# Substitutions in a nanobody against a DUF5666 domain-containing protein

The target is a DUF5666 domain-containing protein from Gammaproteobacteria, and the sequence used here may represent a single domain of it.

Target sequence: MTHFLKSTITIAALLLTVISYTPNANAEGLRIRGEIKKLKNNLASIETTSGQKIEVILEPDYKVLLYKDIRFEDIPKNAYLSIPSIPAGKNKRRALGINIFPEAMRGFNEGLGDWDLTSDSKMTNATLAQVVNSSTKDGRELVVSFGAEKQQVIVPQHTQITTFGPVDNYEIKKGHNVVIFAQVAGGKLAGKFVGVHENGELPPI

The binding site is built from strands and adjoining loops. The target's strands supply hydrophobic residues such as Leu30, Ile54, Val184 and Leu189, along with the polar Gln52 and the acidic Glu55. Its loops add residues including Glu28, Ser50, Asp116 and Gly187. The binder is a nanobody (VHH) of 113 residues, whose variable loops, CDR1 to CDR3, are supported by a framework.

Starting nanobody sequence: DVQLVESGGGLVQPGGSLRLSCAASESLSSNDVLAWYRQGPGEQRELVAVILGDRSTNYADSVKGRFTISRDNAKNMVYLLMSNLRPEDTAVYYCNRLSEGPWGQGTQVTVSS

Co-folded model of the target and the binder:
Amino acid sequence: MTHFLKSTITIAALLLTVISYTPNANAEGLRIRGEIKKLKNNLASIETTSGQKIEVILEPDYKVLLYKDIRFEDIPKNAYLSIPSIPAGKNKRRALGINIFPEAMRGFNEGLGDWDLTSDSKMTNATLAQVVNSSTKDGRELVVSFGAEKQQVIVPQHTQITTFGPVDNYEIKKGHNVVIFAQVAGGKLAGKFVGVHENGELPPI
Amino acid sequence: DVQLVESGGGLVQPGGSLRLSCAASESLSSNDVLAWYRQGPGEQRELVAVILGDRSTNYADSVKGRFTISRDNAKNMVYLLMSNLRPEDTAVYYCNRLSEGPWGQGTQVTVSS
């Protein structure tokens, strides 16, 4: 319990606290995506995906979330998924990526909400309910569930699928493409989690 | 680089409202991250609000629920709607692209009875 609680609290504190939080912990954070151009004394200089150069102060206790590729066929049964997606017609959505939560984080921010990967993207955090078909003409297809709702998701063949979780001792350095989960704190833009793919690519979140 | 010009400051009573404006000298990318900072007397400049290209926002705890950042990309404008103003909101307010300068002249907001 102590180990699971520590992991849950650490991840949830940036994505929304697991315990009774302070007002400071309840604000929805920002997602800063881009390439690390310089990192010195926890000051990260980022070139965003739009080419803007900004600075983010990484908190002294910041955590790295390491994303690793897996195949569609290797998605665990009943996996808890994070799926950024866009509308695909007929009440379906098309995945922009699939990220598998560590089991300890099952239920985190469950549901469908606005997302910022594209202008009309949404994030679905949900349990895999069914693999409908891996050979449709529109690609592979899943059904996910959140609360009493179900959502059909089309998964194009090139969709990146990952697992992710916190890691110790991972070195973030110049050239890494990252997603920094940040908020306004202490008069600065402060980063608490840094998402990075094992190959240095931008994670699909 | 791009010049940002702040306006709309003034003297207001506690509990009052003001709307600050920030005009860019040339077109901003619709994907730029934009921000408001403030600097009180004898204090360091501090970040108070951020808006991303997708219009997601974040605020310093001291202004959350009272200030609203917005953008009008067609007019190259950034706004800060300040409501329920307090004396501690007294500061010079600056608009910026979340970088180290260049800084405009800012616009003074004074909250006093």

Residues are numbered sequentially along each chain, without an antibody numbering scheme. Every structure and every effect on binding described here comes from computational prediction, and none has been measured. Each design makes a substitution in the reference, meaning the best nanobody so far, which at first is the starting sequence.

Design 1. The substitution p.Ser56Thr, in CDR2, gives a predicted binder about as good as the reference. The serine only grazes target Leu30, and threonine, with its extra methyl group, extends this faint contact to target Glu28, Gly29 and Arg31. Elsewhere, binder Val50 settles against target Val184 while binder Leu98 parts from target Leu189. These shifts bring no clear net benefit, so Ser56 stays.

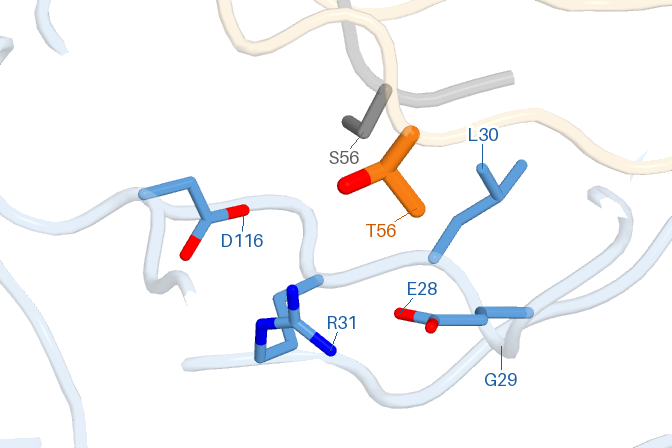
Close-up of p.Ser56Thr, with the old side chain in gray, the new one in orange, and target Glu28, Gly29, Leu30, Arg31 and Asp116 in blue. Throughout, dashed lines are the polar contacts of just the one model drawn; only those that persist from model to model count as bonds in the text.

Design 2. With p.Leu98Phe, in CDR3, the nanobody is a poorer predicted binder. Leucine rests against target Ile54 and Leu189, and phenylalanine reaches the same residues. However, binder Asn58 loses its hydrogen bond to the backbone of target Glu28, and binder Glu100 moves away from target Glu55. The contacts offer no clear cause, though a broad, rigid ring may fit this aliphatic patch less comfortably than leucine does. Leu98 is retained.

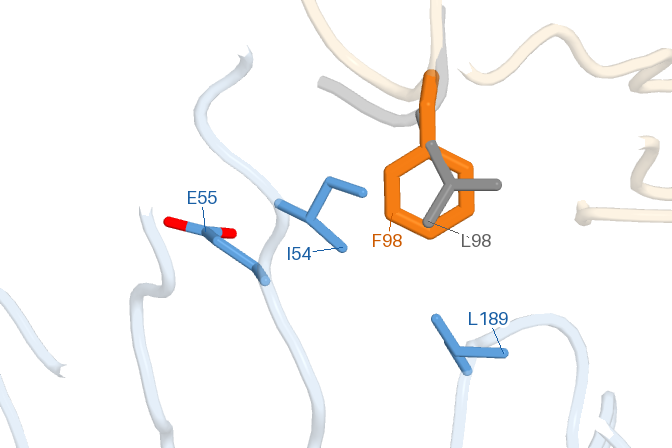
The substitution p.Leu98Phe beside target Ile54, Glu55 and Leu189.

Design 3. In CDR1, p.Asn31Ser leaves predicted binding essentially unchanged. Asparagine lies against target Ser50, whereas the shorter serine makes only glancing contact with target Ser50 and Gln52. Since giving up that packing costs so little, the asparagine side chain probably contributes little to the interface. The starting sequence remains the reference.

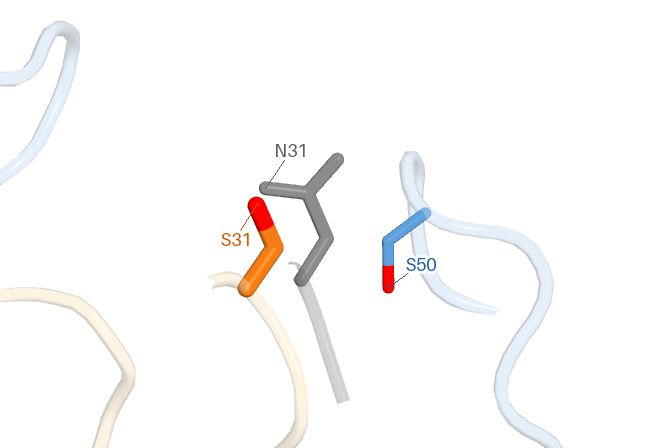
The substitution p.Asn31Ser, shown with target Ser50.

Design 4. The CDR3 substitution p.Arg97Leu yields neither a better nor a poorer predicted binder. Arginine hydrogen-bonds to target Gln52 through its backbone, and leucine does the same, since main-chain bonds can survive a change of side chain. Binder Val50 gains contact with target Val184, while binder Leu52 leaves target Leu30 and binder Asp54 no longer sits close to the negative charge of target Asp116. The substitution is not carried forward.

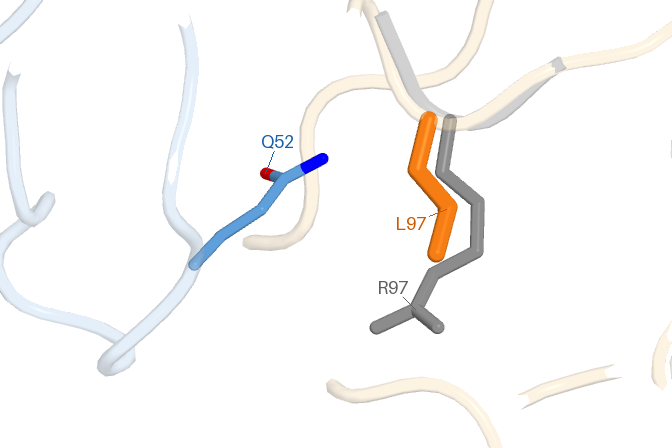
A view of p.Arg97Leu next to target Gln52.

Design 5. Introducing p.Val33Gly into CDR1 makes the nanobody a better predicted binder. Valine both presses against target Gln52 and hydrogen-bonds to it through the binder backbone. Glycine gives up the packing but keeps the bond, and binder Leu52 now reaches target Ile32, adding a hydrophobic contact. Glycine has no side chain and allows backbone angles that the branched valine disfavors, so it may let the neighboring loops settle more closely on the target. This design becomes the reference, and Gly33 is carried forward.

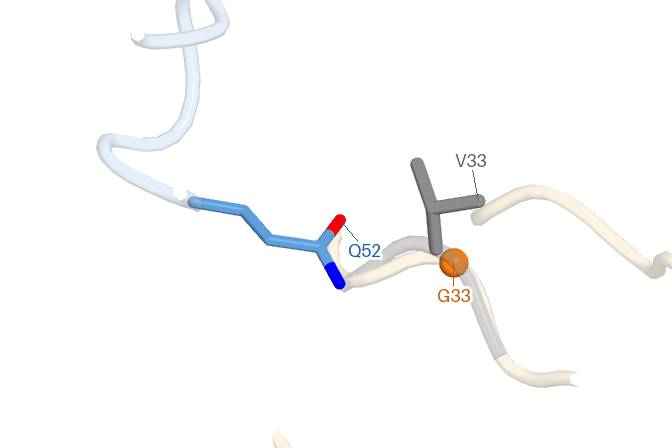
The site of p.Val33Gly, with target Gln52.

Design 6. A poorer predicted binder results from p.Asn58Lys, in CDR2. Asparagine hydrogen-bonds to the target backbone at Glu28 and Val184 while nestling among target Leu30, Gln183 and Val184. Lysine makes neither bond and lies along target Gly29 and Leu30 instead. Also lost are the contact of binder Leu52 with target Ile32 and a hydrogen bond that the reference makes from the backbone of binder Asn31 to target Ser50. The long, positively charged side chain seems unable to take the place of a short polar group fitted against the target backbone. The reference keeps Asn58.

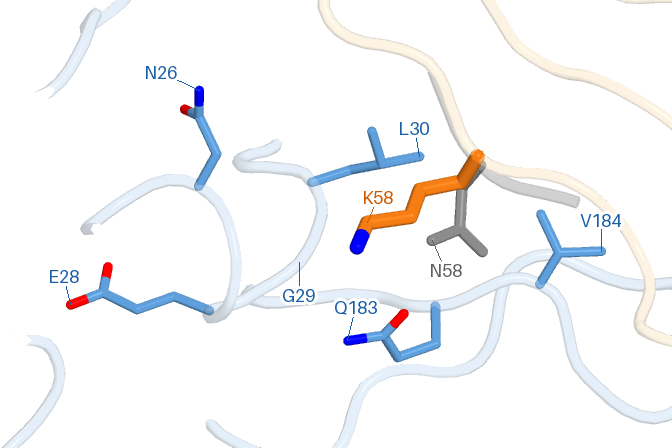
The substitution p.Asn58Lys among target Asn26, Glu28, Gly29, Leu30, Gln183 and Val184.

Design 7. The nanobody carrying p.Asp32Tyr, in CDR1, is a predicted binder on a par with the reference. Aspartate forms a hydrogen bond with target Ser50 and leans on target Gln52. Tyrosine drops the bond but spreads over target Gly51 as well as Gln52. The wider contact may make up for the lost polar interaction, or neither may matter much. Asp32 stays in place.

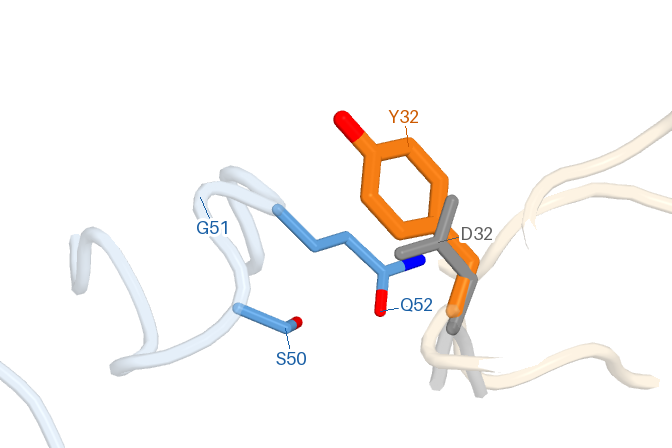
Close-up of p.Asp32Tyr with target Ser50, Gly51 and Gln52.

Design 8. Predicted binding hardly moves with p.Glu100Asn, in CDR3. The binder's glutamate sits near target Glu55, bringing negative charges together, and the neutral asparagine only brushes that residue. Removing a repulsion might be expected to help, but flexible surface charges are often well screened by water, which could make this pairing cheap to keep. The reference is unchanged.

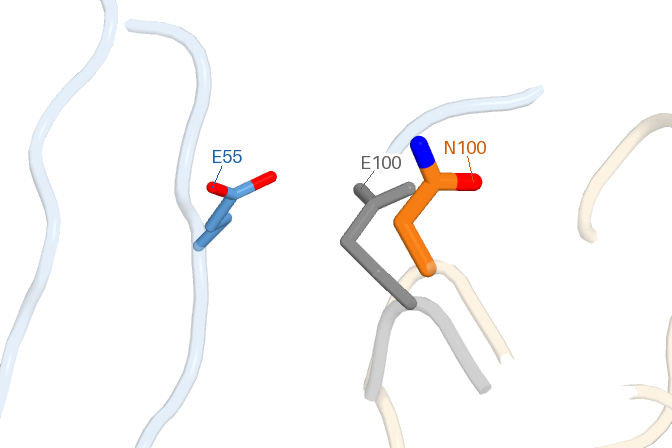
The substitution p.Glu100Asn alongside target Glu55.

Design 9. The CDR1 substitution p.Asp32Glu produces a comparable predicted binder. Glutamate keeps the negative charge and the contact with target Gln52, but its side chain is a methylene group longer and the hydrogen bond to target Ser50 disappears. As with tyrosine, the loss carries no evident penalty, which suggests that this bond is a minor part of the interface. The glutamate is not adopted.

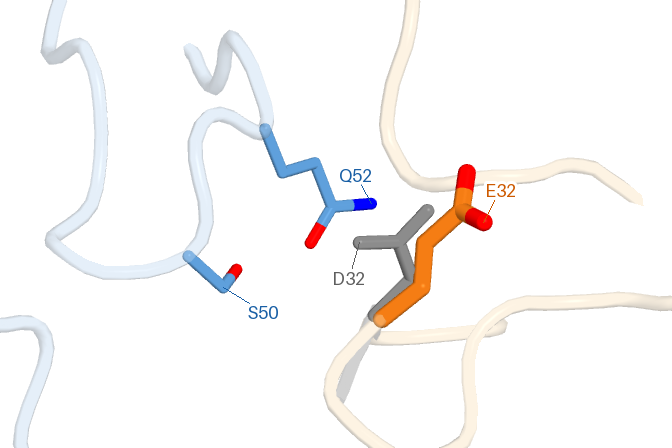
A view of p.Asp32Glu with target Ser50 and Gln52.

Design 10. At the same position, p.Asp32Thr leaves the nanobody about level with the reference as a predicted binder. Threonine lacks aspartate's charge, makes no hydrogen bond to target Ser50 and only skims target Gln52. Aromatic, longer acidic and small neutral side chains have now all fared alike here, so binder position 32 appears tolerant. The reference still carries aspartate.

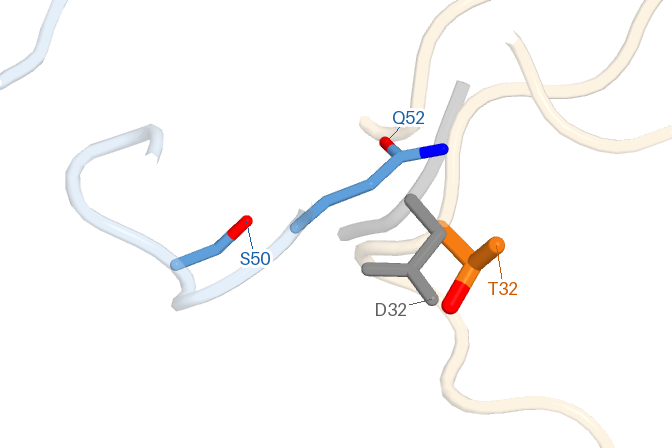
Target Ser50 and Gln52 beside the substitution p.Asp32Thr.

Design 11. With p.Arg97Gly, in CDR3, predicted binding is much the same. The whole arginine side chain goes, yet the hydrogen bond from the binder backbone to target Gln52 persists. Together with the leucine result, this implies that neither bulk nor positive charge is needed here. It also shows that the benefit of glycine at binder position 33 does not extend to every residue whose backbone meets target Gln52. Arg97 is kept.

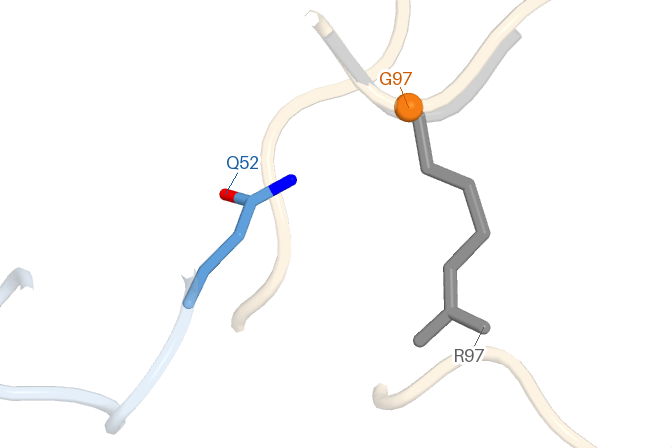
The site of p.Arg97Gly, shown with target Gln52.

Design 12. In CDR2, p.Asn58Asp gives a predicted binder roughly equal to the reference. Aspartate has nearly the shape of asparagine, and it preserves both the packing against target Leu30, Gln183 and Val184 and the hydrogen bond to the Val184 backbone. The bond to the backbone of target Glu28 is lost. Set beside the lysine result, this suggests that a compact fit near target Gln183 and Val184 matters more than the link to Glu28. Asn58 remains in the reference.

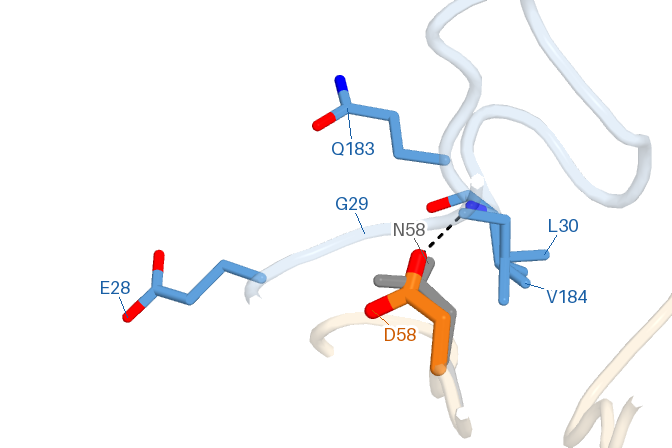
Close-up of p.Asn58Asp with target Glu28, Gly29, Leu30, Gln183 and Val184.

Design 13. The substitution p.Leu98Ile, in CDR3, makes no appreciable difference to predicted binding. In the current reference, leucine rests on target Ile54, and its isomer does likewise. The neighbors rearrange: binder Ser99 comes against target Ile54 and Glu55 and hydrogen-bonds to the Glu55 backbone, while binder Arg97 loses its backbone bond to target Gln52 and binder Glu100 draws away from target Glu55. The loop seems to exchange one set of contacts for another of similar worth, and the reference stands.

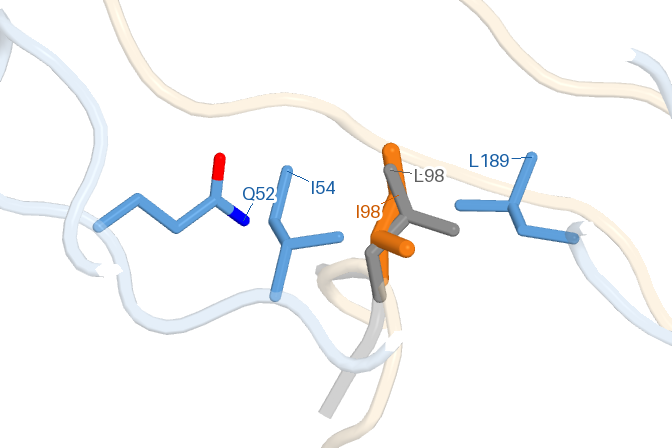
The substitution p.Leu98Ile near target Gln52, Ile54 and Leu189.

Design 14. Also in CDR3, p.Leu98Trp makes the nanobody a poorer predicted binder. Tryptophan keeps leucine's contact with target Ile54 and extends to target Leu189, so touching more of the target is not sufficient. As with isoleucine, binder Arg97 loses its backbone bond to target Gln52 and binder Glu100 leaves target Glu55, but here binder Ser99 gains nothing in return. Both aromatic replacements have done worse while isoleucine is tolerated, which points to a preference for a medium-sized aliphatic side chain. Leu98 stays.

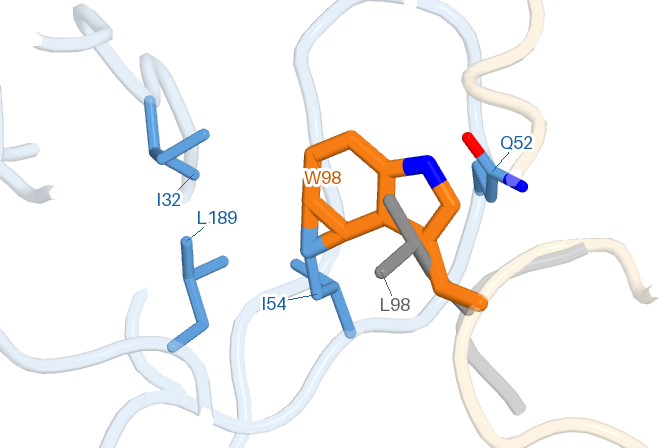
A view of p.Leu98Trp with target Ile32, Gln52, Ile54 and Leu189.

Design 15. Reversing a CDR3 charge with p.Arg97Asp results in a similar predicted binder. Aspartate maintains the backbone hydrogen bond that arginine makes to target Gln52, and binder Glu100 is no longer near target Glu55. The outcome fits the earlier indications that the charge at binder position 97 is unimportant and that separating those glutamates brings little. The substitution is set aside.

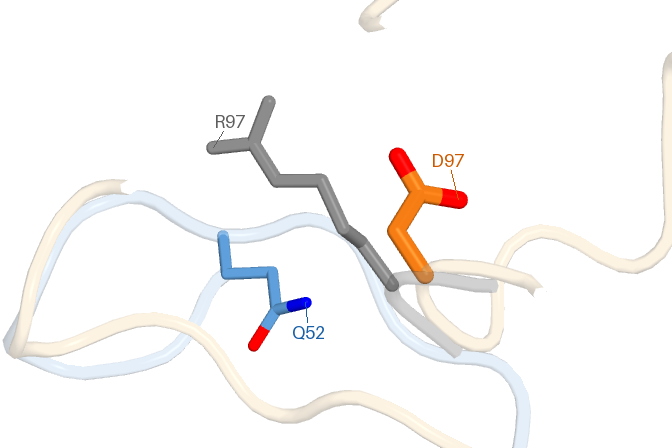
Target Gln52 and the substitution p.Arg97Asp.

Design 16. With p.Asp54Glu, in CDR2, the nanobody is a better predicted binder. The aspartate lies directly against target Asp116, where the negative charges should repel each other. Glutamate carries the same charge but has no persistent contact with the target, and binder Ser56 now hydrogen-bonds to Asp116. Replacing a repulsive neighbor with a hydrogen-bond partner plausibly explains the gain. It comes despite the loss of the binder Asn31 backbone bond to target Ser50, the binder Leu52 contact with target Ile32, and the binder Asn58 bond to the target Glu28 backbone. This design, carrying Gly33 and Glu54, becomes the reference.

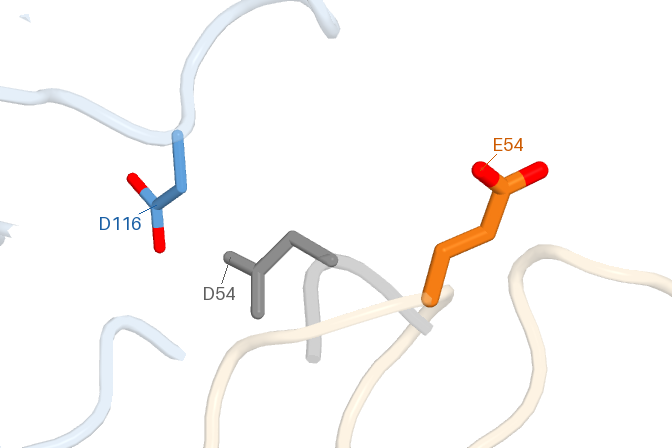
Close-up of p.Asp54Glu with target Asp116.

Design 17. The CDR3 substitution p.Arg97Phe gives a predicted binder that about matches the new reference. Phenylalanine has only slight contact with target Gln52 and lacks arginine's backbone bond to it. Binder Asn31 regains its backbone bond to target Ser50 as binder Asp32 loses its own bond to that serine. The salt bridge between binder Lys64 and target Glu28 also goes, as does the close approach of binder Glu100 to target Glu55. These changes may offset one another, and even the backbone bond at position 97 appears dispensable. Arg97 is retained.

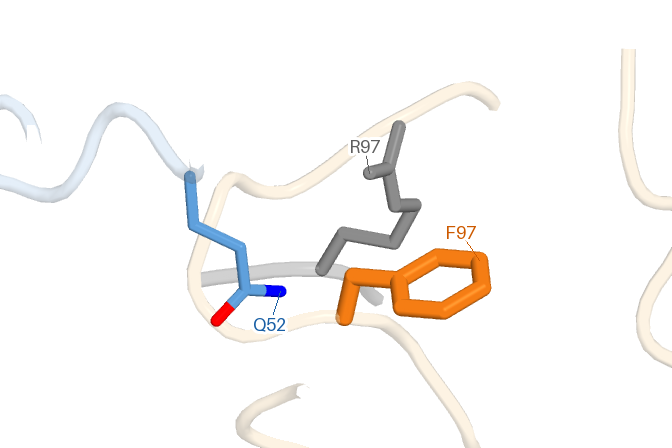
The substitution p.Arg97Phe, drawn with target Gln52.

Design 18. In CDR2, p.Tyr59Phe leaves predicted binding about where it was. The substitution removes the hydroxyl group from the ring, and both side chains make only marginal contact with target Val184. The hydroxyl therefore seems to play little part in the interface, and the reference keeps Tyr59.

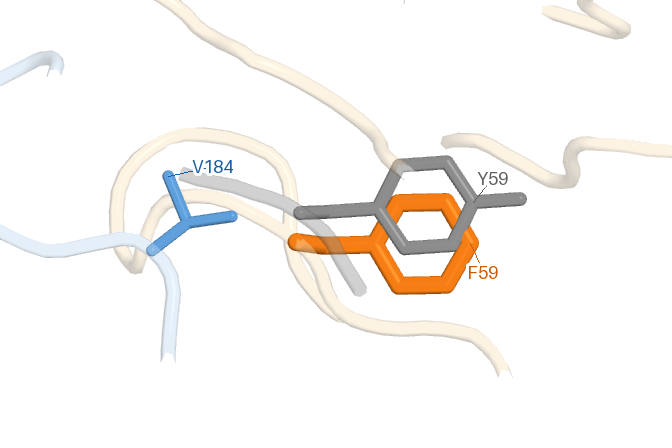
A view of p.Tyr59Phe beside target Val184.

The best design overall is design 16, which differs from the starting nanobody by p.Val33Gly + p.Asp54Glu. It is a far better predicted binder than the start, and its interface is modelled with confidence.

Final nanobody sequence: DVQLVESGGGLVQPGGSLRLSCAASESLSSNDGLAWYRQGPGEQRELVAVILGERSTNYADSVKGRFTISRDNAKNMVYLLMSNLRPEDTAVYYCNRLSEGPWGQGTQVTVSS

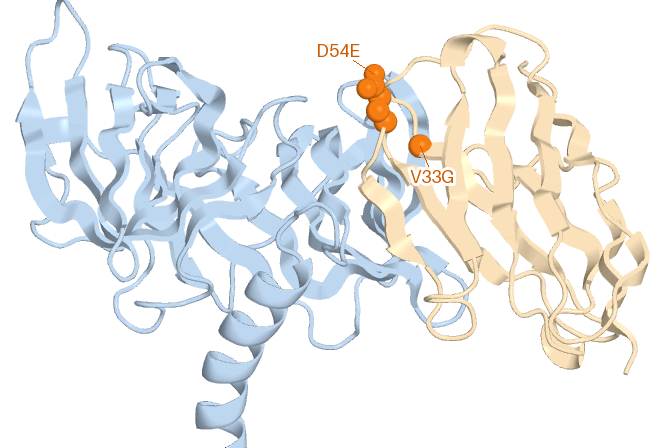
The whole final complex, with the target in pale blue, the binder in pale orange, and p.Val33Gly + p.Asp54Glu marked by orange spheres.

Against this target, the predictions favor a binder that covers the hydrophobic strand residues with aliphatic side chains. Binder Leu47, in the framework, lies against target Val184, Gly187, Lys188 and Leu189 and shares a main-chain hydrogen bond with Gly187. Binder Val50 and Leu52 cover target Leu30, with Val50 also reaching Val184. These binder positions were never varied, so their role is inferred from the modelled structure alone. The same holds for the salt bridge from binder Lys64 to target Glu28 and the hydrogen bond from binder Arg55 to the backbone of target Ser119.

Among the binder positions that were varied, the predictions favor glycine over valine at 33, where the backbone bonds to target Gln52, and glutamate over aspartate at 54, which appears to leave target Asp116 free to pair with binder Ser56. Position 58 suits a short polar side chain, asparagine or aspartate, that can bond to the backbone of target Val184. Position 98 suits leucine or isoleucine against target Ile54. Binder positions 31, 32, 59, 97 and 100 accept the substitutions tried without clear gain or loss, as does 56, although it was varied only before its bond to target Asp116 appeared. The choices predicted to weaken binding are an aromatic ring at 98, lysine at 58, and an aspartate at 54 held against the target's Asp116.